# Reading the interface between a minibinder and CopZ

A phenylalanine on a beta strand is the most distinctive residue of this site on CopZ, a bacterial copper chaperone. It has an isoleucine next door, with charged side chains and short helices nearby. The starting design, a helical minibinder of 75 residues, faces this surface with its first and third helices.

Target sequence: MEKRTIKDVSEIKKTDEGVVIEVVDNTVKAEKVKEIVENCQTGKCDCMPEEVKQKVIFMDFKTDNGKVAIEIKGDLTEEEIKEAMSRSKKEL

Starting binder sequence: SNELEELIELMKRMFEFRKRQLMSELLKKGFSKKEIEEIFDKEMEKVEKYIKENGADEKELMEMMREFIAEVRAQ

Predicted structure:
């Protein structure tokens, strides 16, 4: 069984206020993504490298038309988020 | 208005988020938890008052937050 990370199942889009990580694989459970976001919102999770985390002003879990996404506000580029996700070993 | 109230709610969530992110760092610098809470609460009240009196958009709010955090971390 092939293991999947958030990078494997997501598309990253730049926004005016930061980035949005859209989960494009509909087999990924929304509760799992929400748990990841909530851990980061409470400061109890090393879900991102410290250098990226310092740039994050706000993070929120979103659902829109049945799609799950992570909204990140901060002075971040699409490339910085892709690099951070490449370093993460968290499995879904 | 609803838009103003929504911006103020976003502002409060941003302050809570940043406070949690920086709590450990500021404690290591010698601040007490009480001092940290007071610093963040005081700034949040200032920003709320500014938004209510002058209006703002999200970009302006994010800039105010960046400036505040830079000042806090320079302590």
């Amino acid at each position: 069984m092939e293991k999947r990370t958030i990078k494997d199942v997501s598309e990253i889009k730049k926004t005016d206020e930061g980035v949005v990580i859209e989960v494009v694989d509909n087999t990924v459970k929304a509760e799992k993504v929400k748990e990841i976001v909530e851990n980061c919102q409470t400061g109890k999770c090393d879900c991102m490298p410290e250098e990226v985390k310092q740039k994050v002003i706000f993070m929120d879990f979103k659902t829109d038309n049945g799609k799950v996404a992570i909204e990140i506000k901060g002075d971040l580029t699409e490339e910085e988020i892709k690099e951070a996700m490449s370093r993460s070993k968290k499995e879904l | 208005s609803n838009e103003l109230e929504e911006l103020i709610e976003l502002m409060k969530r941003m302050f809570e988020f940043r406070k949690r992110q920086l709590m450990s760092e500021l404690l290591k610098k010698g601040f007490s938890k009480k001092e940290i809470e007071e610093i963040f609460d005081k700034e949040m009240e200032k920003v709320e008052k500014y938004i209510k009196e002058n209006g703002a958009d999200e970009k302006e709010l994010m800039e105010m937050m960046r400036e505040f955090i830079a000042e806090v971390r320079a302590q």

Every structure and binding effect here is computed, and none is measured. Each step mutates the running best, which is initially the starting design. Mutated residues always belong to the binder, and CopZ residues are labelled as the target's.

## The strand and its charged borders

Step 1 puts tyrosine in place of Met62, and predicted binding is weakened relative to the running best. From helix 3, the methionine nestles against target Glu17, Ile57, Lys73 and Gly74. The tyrosine variant cannot be placed reliably, so its contacts are unknown. Plausibly, a broad, rigid ring fits poorly where a flexible chain can adapt. Met62 stays.

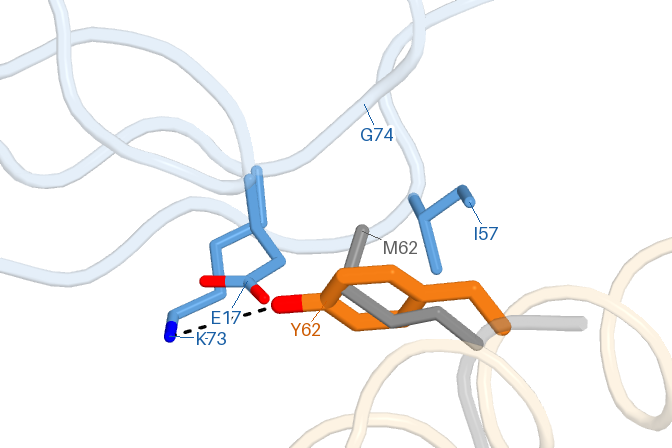
Tyrosine in place of Met62 near target Glu17, Ile57, Lys73 and Gly74, with the old side chain gray, the new one orange and target residues blue. In every panel, a dashed line is a polar contact in that particular model; a bond that most other predictions lack is treated as absent in the text.

In step 2, the variant with aspartate in place of Gln21 is predicted to bind the target about as well. The glutamine, on helix 1, hydrogen bonds to the backbone of target Lys53 and Val56, whereas the shorter aspartate only grazes target Gly43. Those bonds seem to be dispensable at this stage. With no gain, the mutation is not kept.

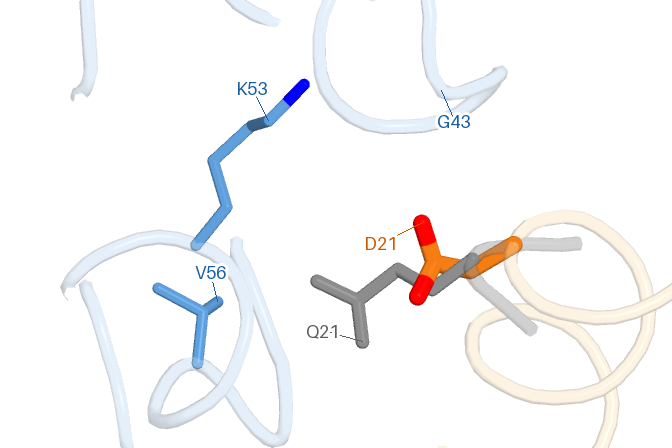
Aspartate in place of Gln21, with target Gly43, Lys53 and Val56.

For step 3, consider histidine in place of Arg13 and methionine in place of Phe17, both on helix 1. Predicted affinity is lowered. Arg13 lies against target Phe58 and forms a salt bridge with target Asp60, while Phe17 touches target Gln41 and the stretch from Val56 to Met59. No dependable arrangement emerges for the variant. Histidine is shorter than arginine and mostly neutral, and methionine lacks a flat ring, so either could be responsible.

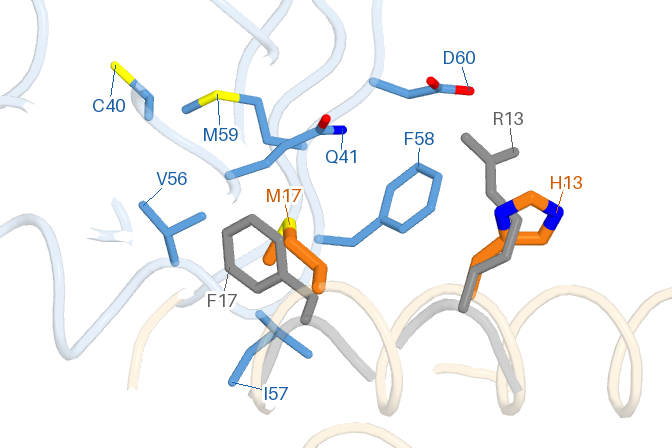
Histidine in place of Arg13 and methionine in place of Phe17, with target residues including Gln41, Ile57, Phe58 and Asp60.

With tryptophan in place of Glu58, step 4 weakens modelled binding. This helix 3 glutamate sits close to the like charge of target Glu17, but it also forms a salt bridge with target Lys73. Where the tryptophan would sit is uncertain. Relieving the repulsion apparently does not make up for the lost bridge, the added bulk or both.

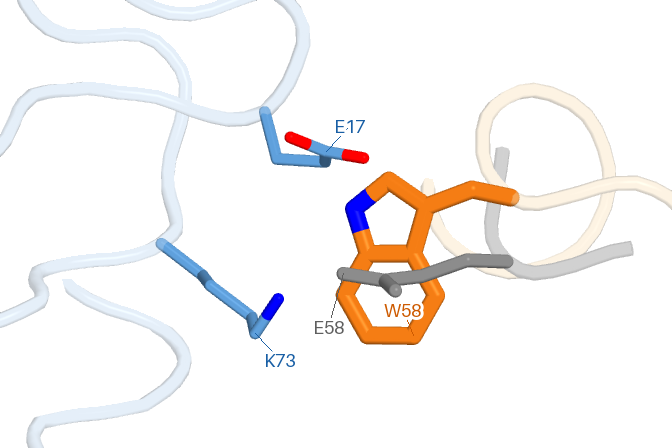
Tryptophan in place of Glu58, with target Glu17 and Lys73.

The step 5 variant, with lysine in place of Arg18 and arginine in place of Met62, is expected to bind about as well as the running best. Arg18, on helix 1, hydrogen bonds to the backbone of target Val56 and, like Met62, leans on target Ile57. The variant's geometry is too uncertain for contacts to explain the tie. The starting design remains the running best.

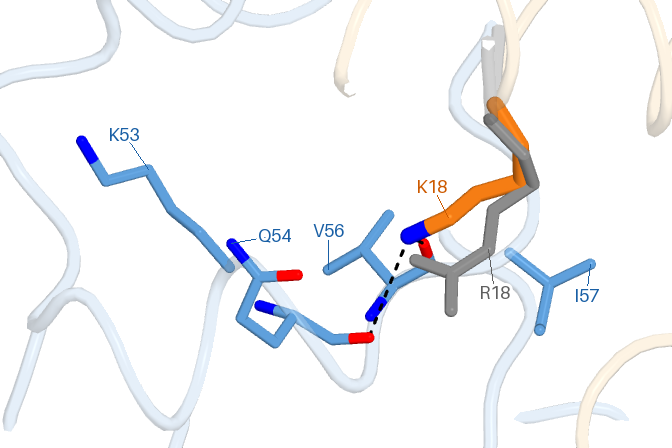
Lysine in place of Arg18, with target Lys53, Gln54, Val56 and Ile57.

## The helical rim and the neighbouring hydrophobic patch

Take glutamine in place of Arg73 for step 6. Computed affinity is raised. Near the end of helix 3, the arginine only brushes target Gln54, and the glutamine has no lasting partner at all. Elsewhere, binder Gln21 gains a hydrogen bond to the backbone of target Cys40, so the benefit may come indirectly from a small shift in how the binder sits. This becomes the running best.

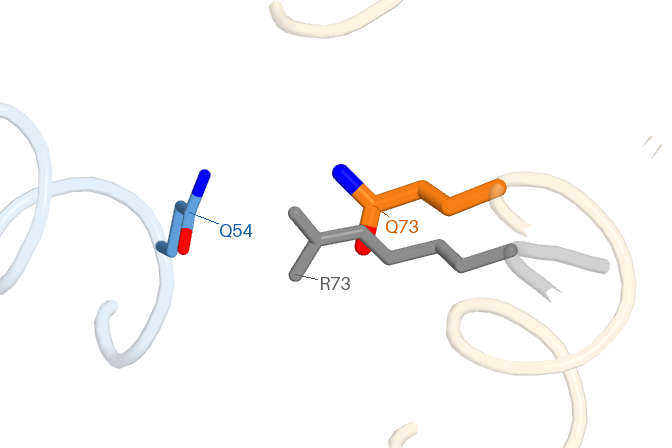
Glutamine in place of Arg73, with target Gln54.

Step 7 puts methionine in place of Leu10 and tyrosine in place of Phe17, and predicted binding is greatly weakened. Leu10, on helix 1, rests against target Phe58 and Lys73, and Phe17 occupies the middle of the patch. The variant has no trustworthy bound structure. A tyrosine hydroxyl could be costly to bury there, though the change at position 10 may contribute too. Neither is kept.

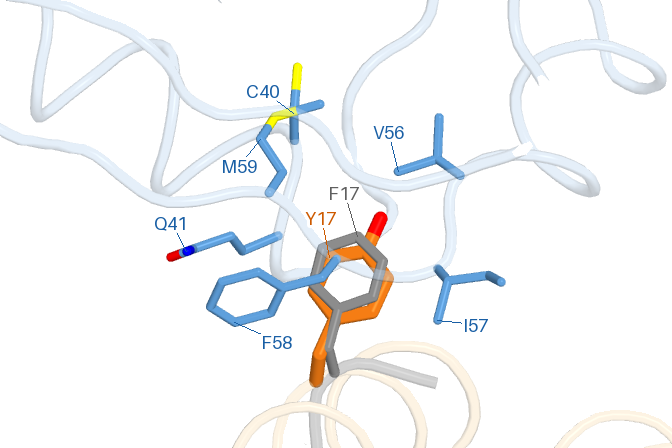
Tyrosine in place of Phe17, with target Cys40, Gln41 and Val56 through Met59.

In step 8, the variant with asparagine in place of Arg20 and arginine in place of Lys59 is predicted to bind better. On helix 1, Asn20 keeps the old contact with target Thr42 and adds a hydrogen bond to the backbone of target Gln41. On helix 3, Arg59 forms a salt bridge with target Asp75, where the lysine had no regular partner. Binder Arg66 lets go of target Ile57. Either new interaction could explain the gain, and both mutations carry forward.

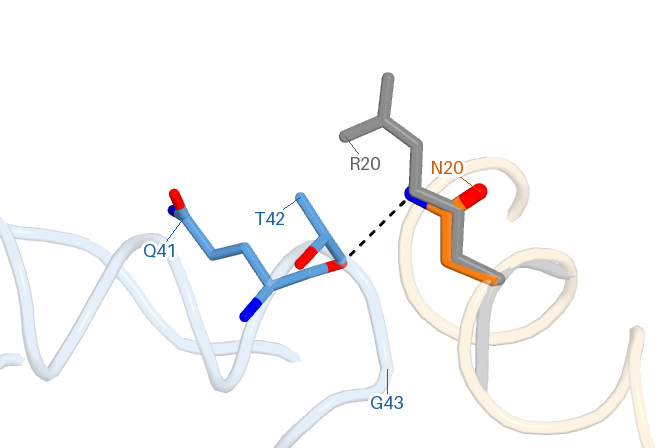
Asparagine in place of Arg20, with target Gln41, Thr42 and Gly43.

For step 9, consider arginine in place of Glu9 and arginine in place of Gln73. Modelled affinity is raised. Position 9, on helix 1, makes no persistent contact before or after, while the restored Arg73 now lies against target Gln54 and hydrogen bonds to it. Both mutations make the binder more positive, which may suit the site's acidic residues. Since removing Arg73 helped in step 6, its return cannot simply be given the credit. Both join the running best.

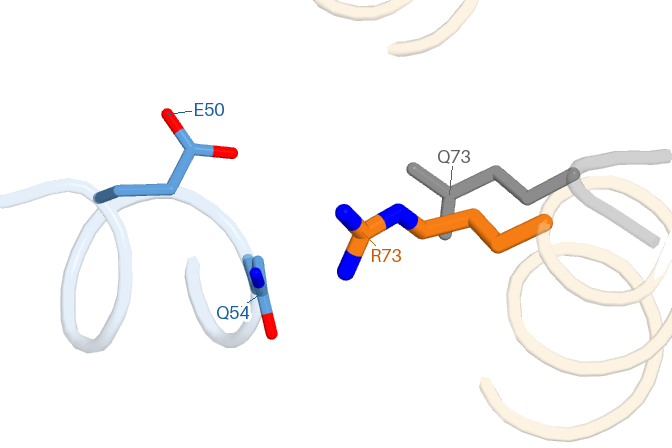
Arginine in place of Gln73, with target Glu50 and Gln54.

With isoleucine in place of Met62 and serine in place of Arg73, step 10 leaves predicted binding essentially unchanged. Of the methionine's partners, isoleucine retains only target Glu17, and serine gives up the hold on target Gln54. The contacts do not explain why these losses cost so little. The running best keeps Met62 and Arg73.

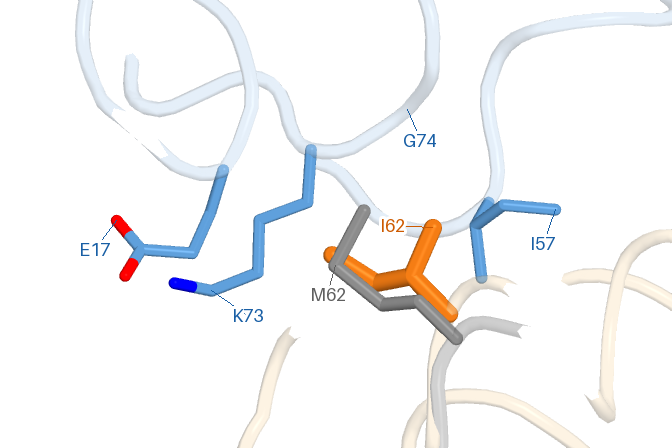
Isoleucine in place of Met62, with target Glu17, Ile57, Lys73 and Gly74.

The step 11 variant, with isoleucine in place of Leu10 and tyrosine in place of Glu58, is computed to bind far worse. Both original residues touch target Lys73, and the variant finds no convincing placement. Tyrosine removes the salt bridge and adds a ring, as tryptophan did in step 4. Isoleucine branches closer to the backbone than leucine and may fit less well against target Phe58. Their shares of the loss cannot be separated.

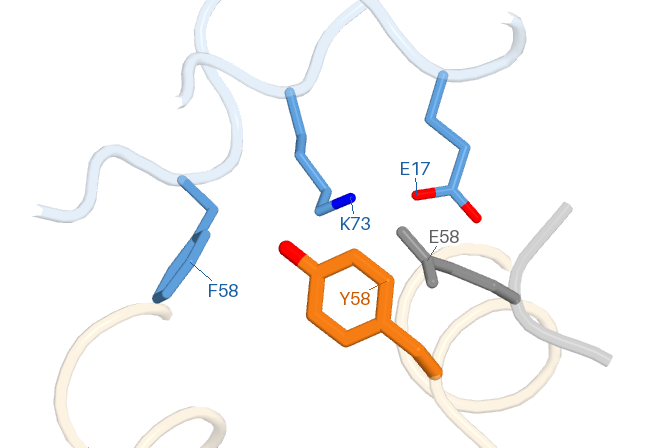
Tyrosine in place of Glu58, with target Glu17, Phe58 and Lys73.

## Exposed backbone and surface charges

Take serine in place of Asn20 for step 12. Expected affinity is lowered. Serine still touches target Thr42 but loses the hydrogen bond to the backbone of target Gln41, and the return of binder Arg66 to target Ile57 does not compensate. This single mutation shows that asparagine is favored over serine. Its amide probably has the reach for a bond that neither serine nor the original arginine makes.

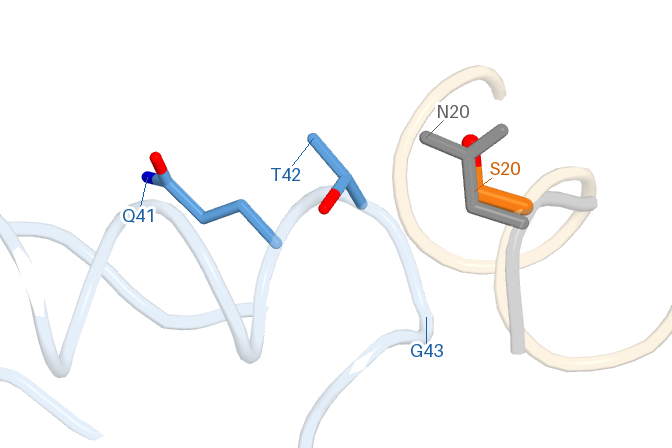
Serine in place of Asn20, with target Gln41, Thr42 and Gly43.

Step 13 puts glutamate in place of Arg18 and leucine in place of Glu58, and computed binding is weakened. Arg18 by now hydrogen bonds to the backbone of target Lys53 and Val56. Glutamate, which cannot donate such bonds, keeps only the contact with target Ile57. Leucine still touches target Glu17 and Lys73 but forms no salt bridge. Nearby, binder Met14 gains target Lys73, while binder Met62 loses target Lys73 and Gly74, and binder Met65 loses target Ile57. Lost polar bonds at either position could underlie the decline.

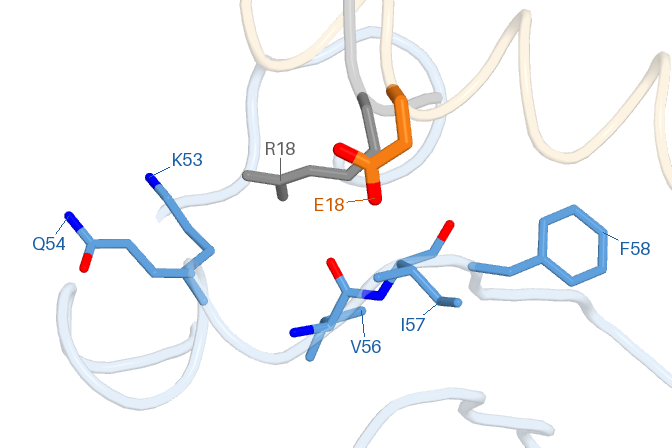
Glutamate in place of Arg18, with target Lys53, Gln54, Val56, Ile57 and Phe58.

In step 14, the variant with arginine in place of Glu6 and lysine in place of Arg59 is predicted to bind worse. Neither position engages the target consistently before or after, as the Arg59 salt bridge from step 8 is no longer steady in the running best. Binder Glu58 does lose its close packing against target Lys73. Any effect seems indirect, and the contacts offer no clear cause.

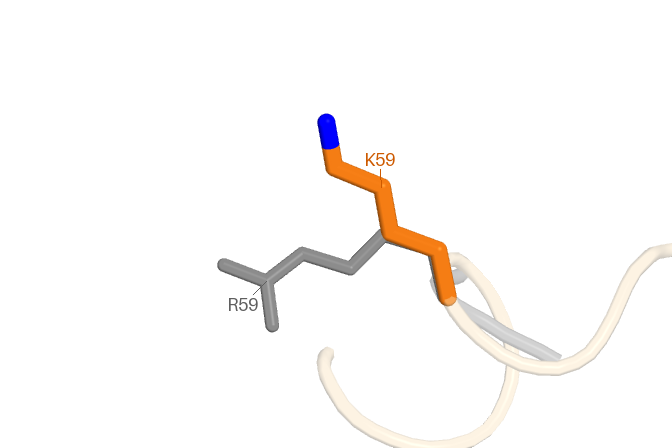
Lysine in place of Arg59, with no target residue near enough to be drawn.

For step 15, consider methionine in place of Arg13 and valine in place of Met65. Modelled affinity is lowered. Met13 still covers target Phe58 but cannot pair with target Asp60, and Val65, on helix 3, still touches target Ile57. Binder Arg18 also loses its bond to the backbone of target Lys53, and binder Met62 slips off target Ile57. The missing salt bridge is a reasonable suspect, as in step 3, although neither step isolates it.

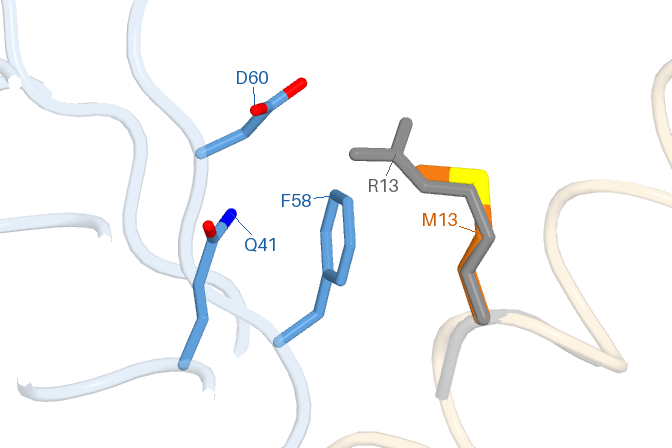
Methionine in place of Arg13, with target Gln41, Phe58 and Asp60.

With alanine in place of Gln21 and aspartate in place of Glu58, step 16 sharply weakens predicted binding. Alanine gives up the bond to the backbone of target Cys40, instead touching target Lys53 and bonding through its own backbone to target Gln54. Aspartate keeps the salt bridge with target Lys73 but loses glutamate's packing against that lysine and target Glu17.

The disturbance spreads: binder Phe17 loses target Phe58 and Met59, and binder Asn20 moves its hydrogen bond from the backbone of target Gln41 to that of Thr42. One or both shorter side chains may let helix 1 shift. The step 9 design remains the running best.

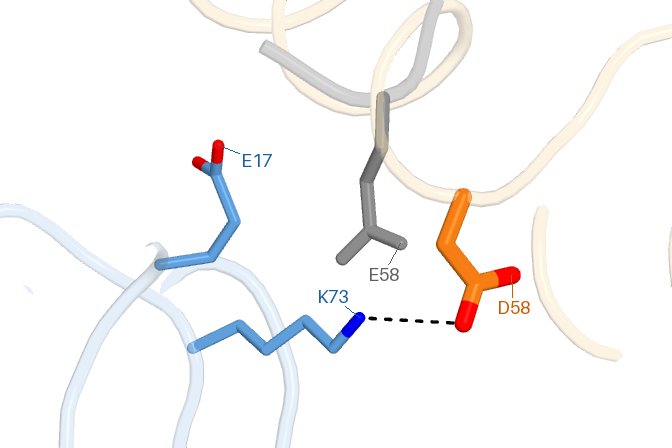
Aspartate in place of Glu58, with target Glu17 and Lys73.

The step 17 variant, with glutamine in place of Arg18, is predicted to bind better. Arginine bonds to the backbone of target Lys53 and Val56 and leans on target Ile57, whereas glutamine bonds to the backbone of target Val56 and Ile57. The gain comes even though binder Arg73 loses its hydrogen bond to target Gln54. An amide can both donate and accept hydrogen bonds, which may suit this exposed backbone better than arginine, lysine or glutamate. The mutation is kept.

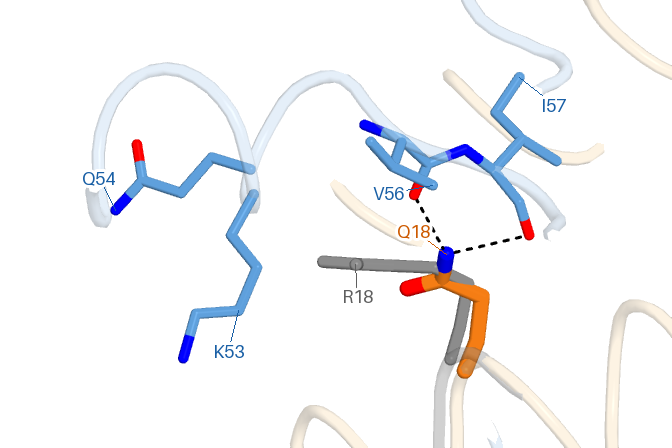
Glutamine in place of Arg18, with target Lys53, Gln54, Val56 and Ile57.

## The whole interface

The step 17 design is the overall best, with a confidently modelled interface and far better predicted binding than the start. It carries arginine in place of Glu9, glutamine in place of Arg18, asparagine in place of Arg20 and arginine in place of Lys59.

Final binder sequence: SNELEELIRLMKRMFEFQKNQLMSELLKKGFSKKEIEEIFDKEMEKVEKYIKENGADERELMEMMREFIAEVRAQ

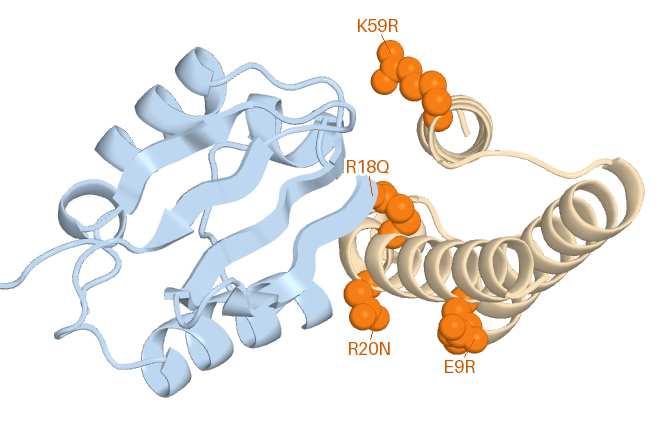
The final complex, with the target pale blue, the binder pale orange and the side chains that differ from the start shown as orange spheres.

The predictions favor a hydrophobic face over target Ile57 and Phe58, built from binder Leu10, Met14 and Phe17 and supported by Met62, Met65 and Arg66. At its borders they favor long, charged side chains that both pack and form salt bridges: binder Arg13 for target Asp60, and binder Glu58 for target Lys73. For the target's exposed backbone they favor amides, most clearly binder Gln18 and Asn20, with Gln21 adding a bond to target Cys40.

They disfavor large aromatic rings at binder positions 58 and 62, and serine at 20. Every variant that replaces binder Leu10, Arg13, Phe17 or Glu58 is predicted to bind worse, though the first three change only in pairs of mutations. Binder position 73 looks more forgiving, as does a non-aromatic side chain at 62. Binder Arg9 and Arg59 arrive in favorable pairs but hold no steady contact in the final complex, so their own value remains uncertain.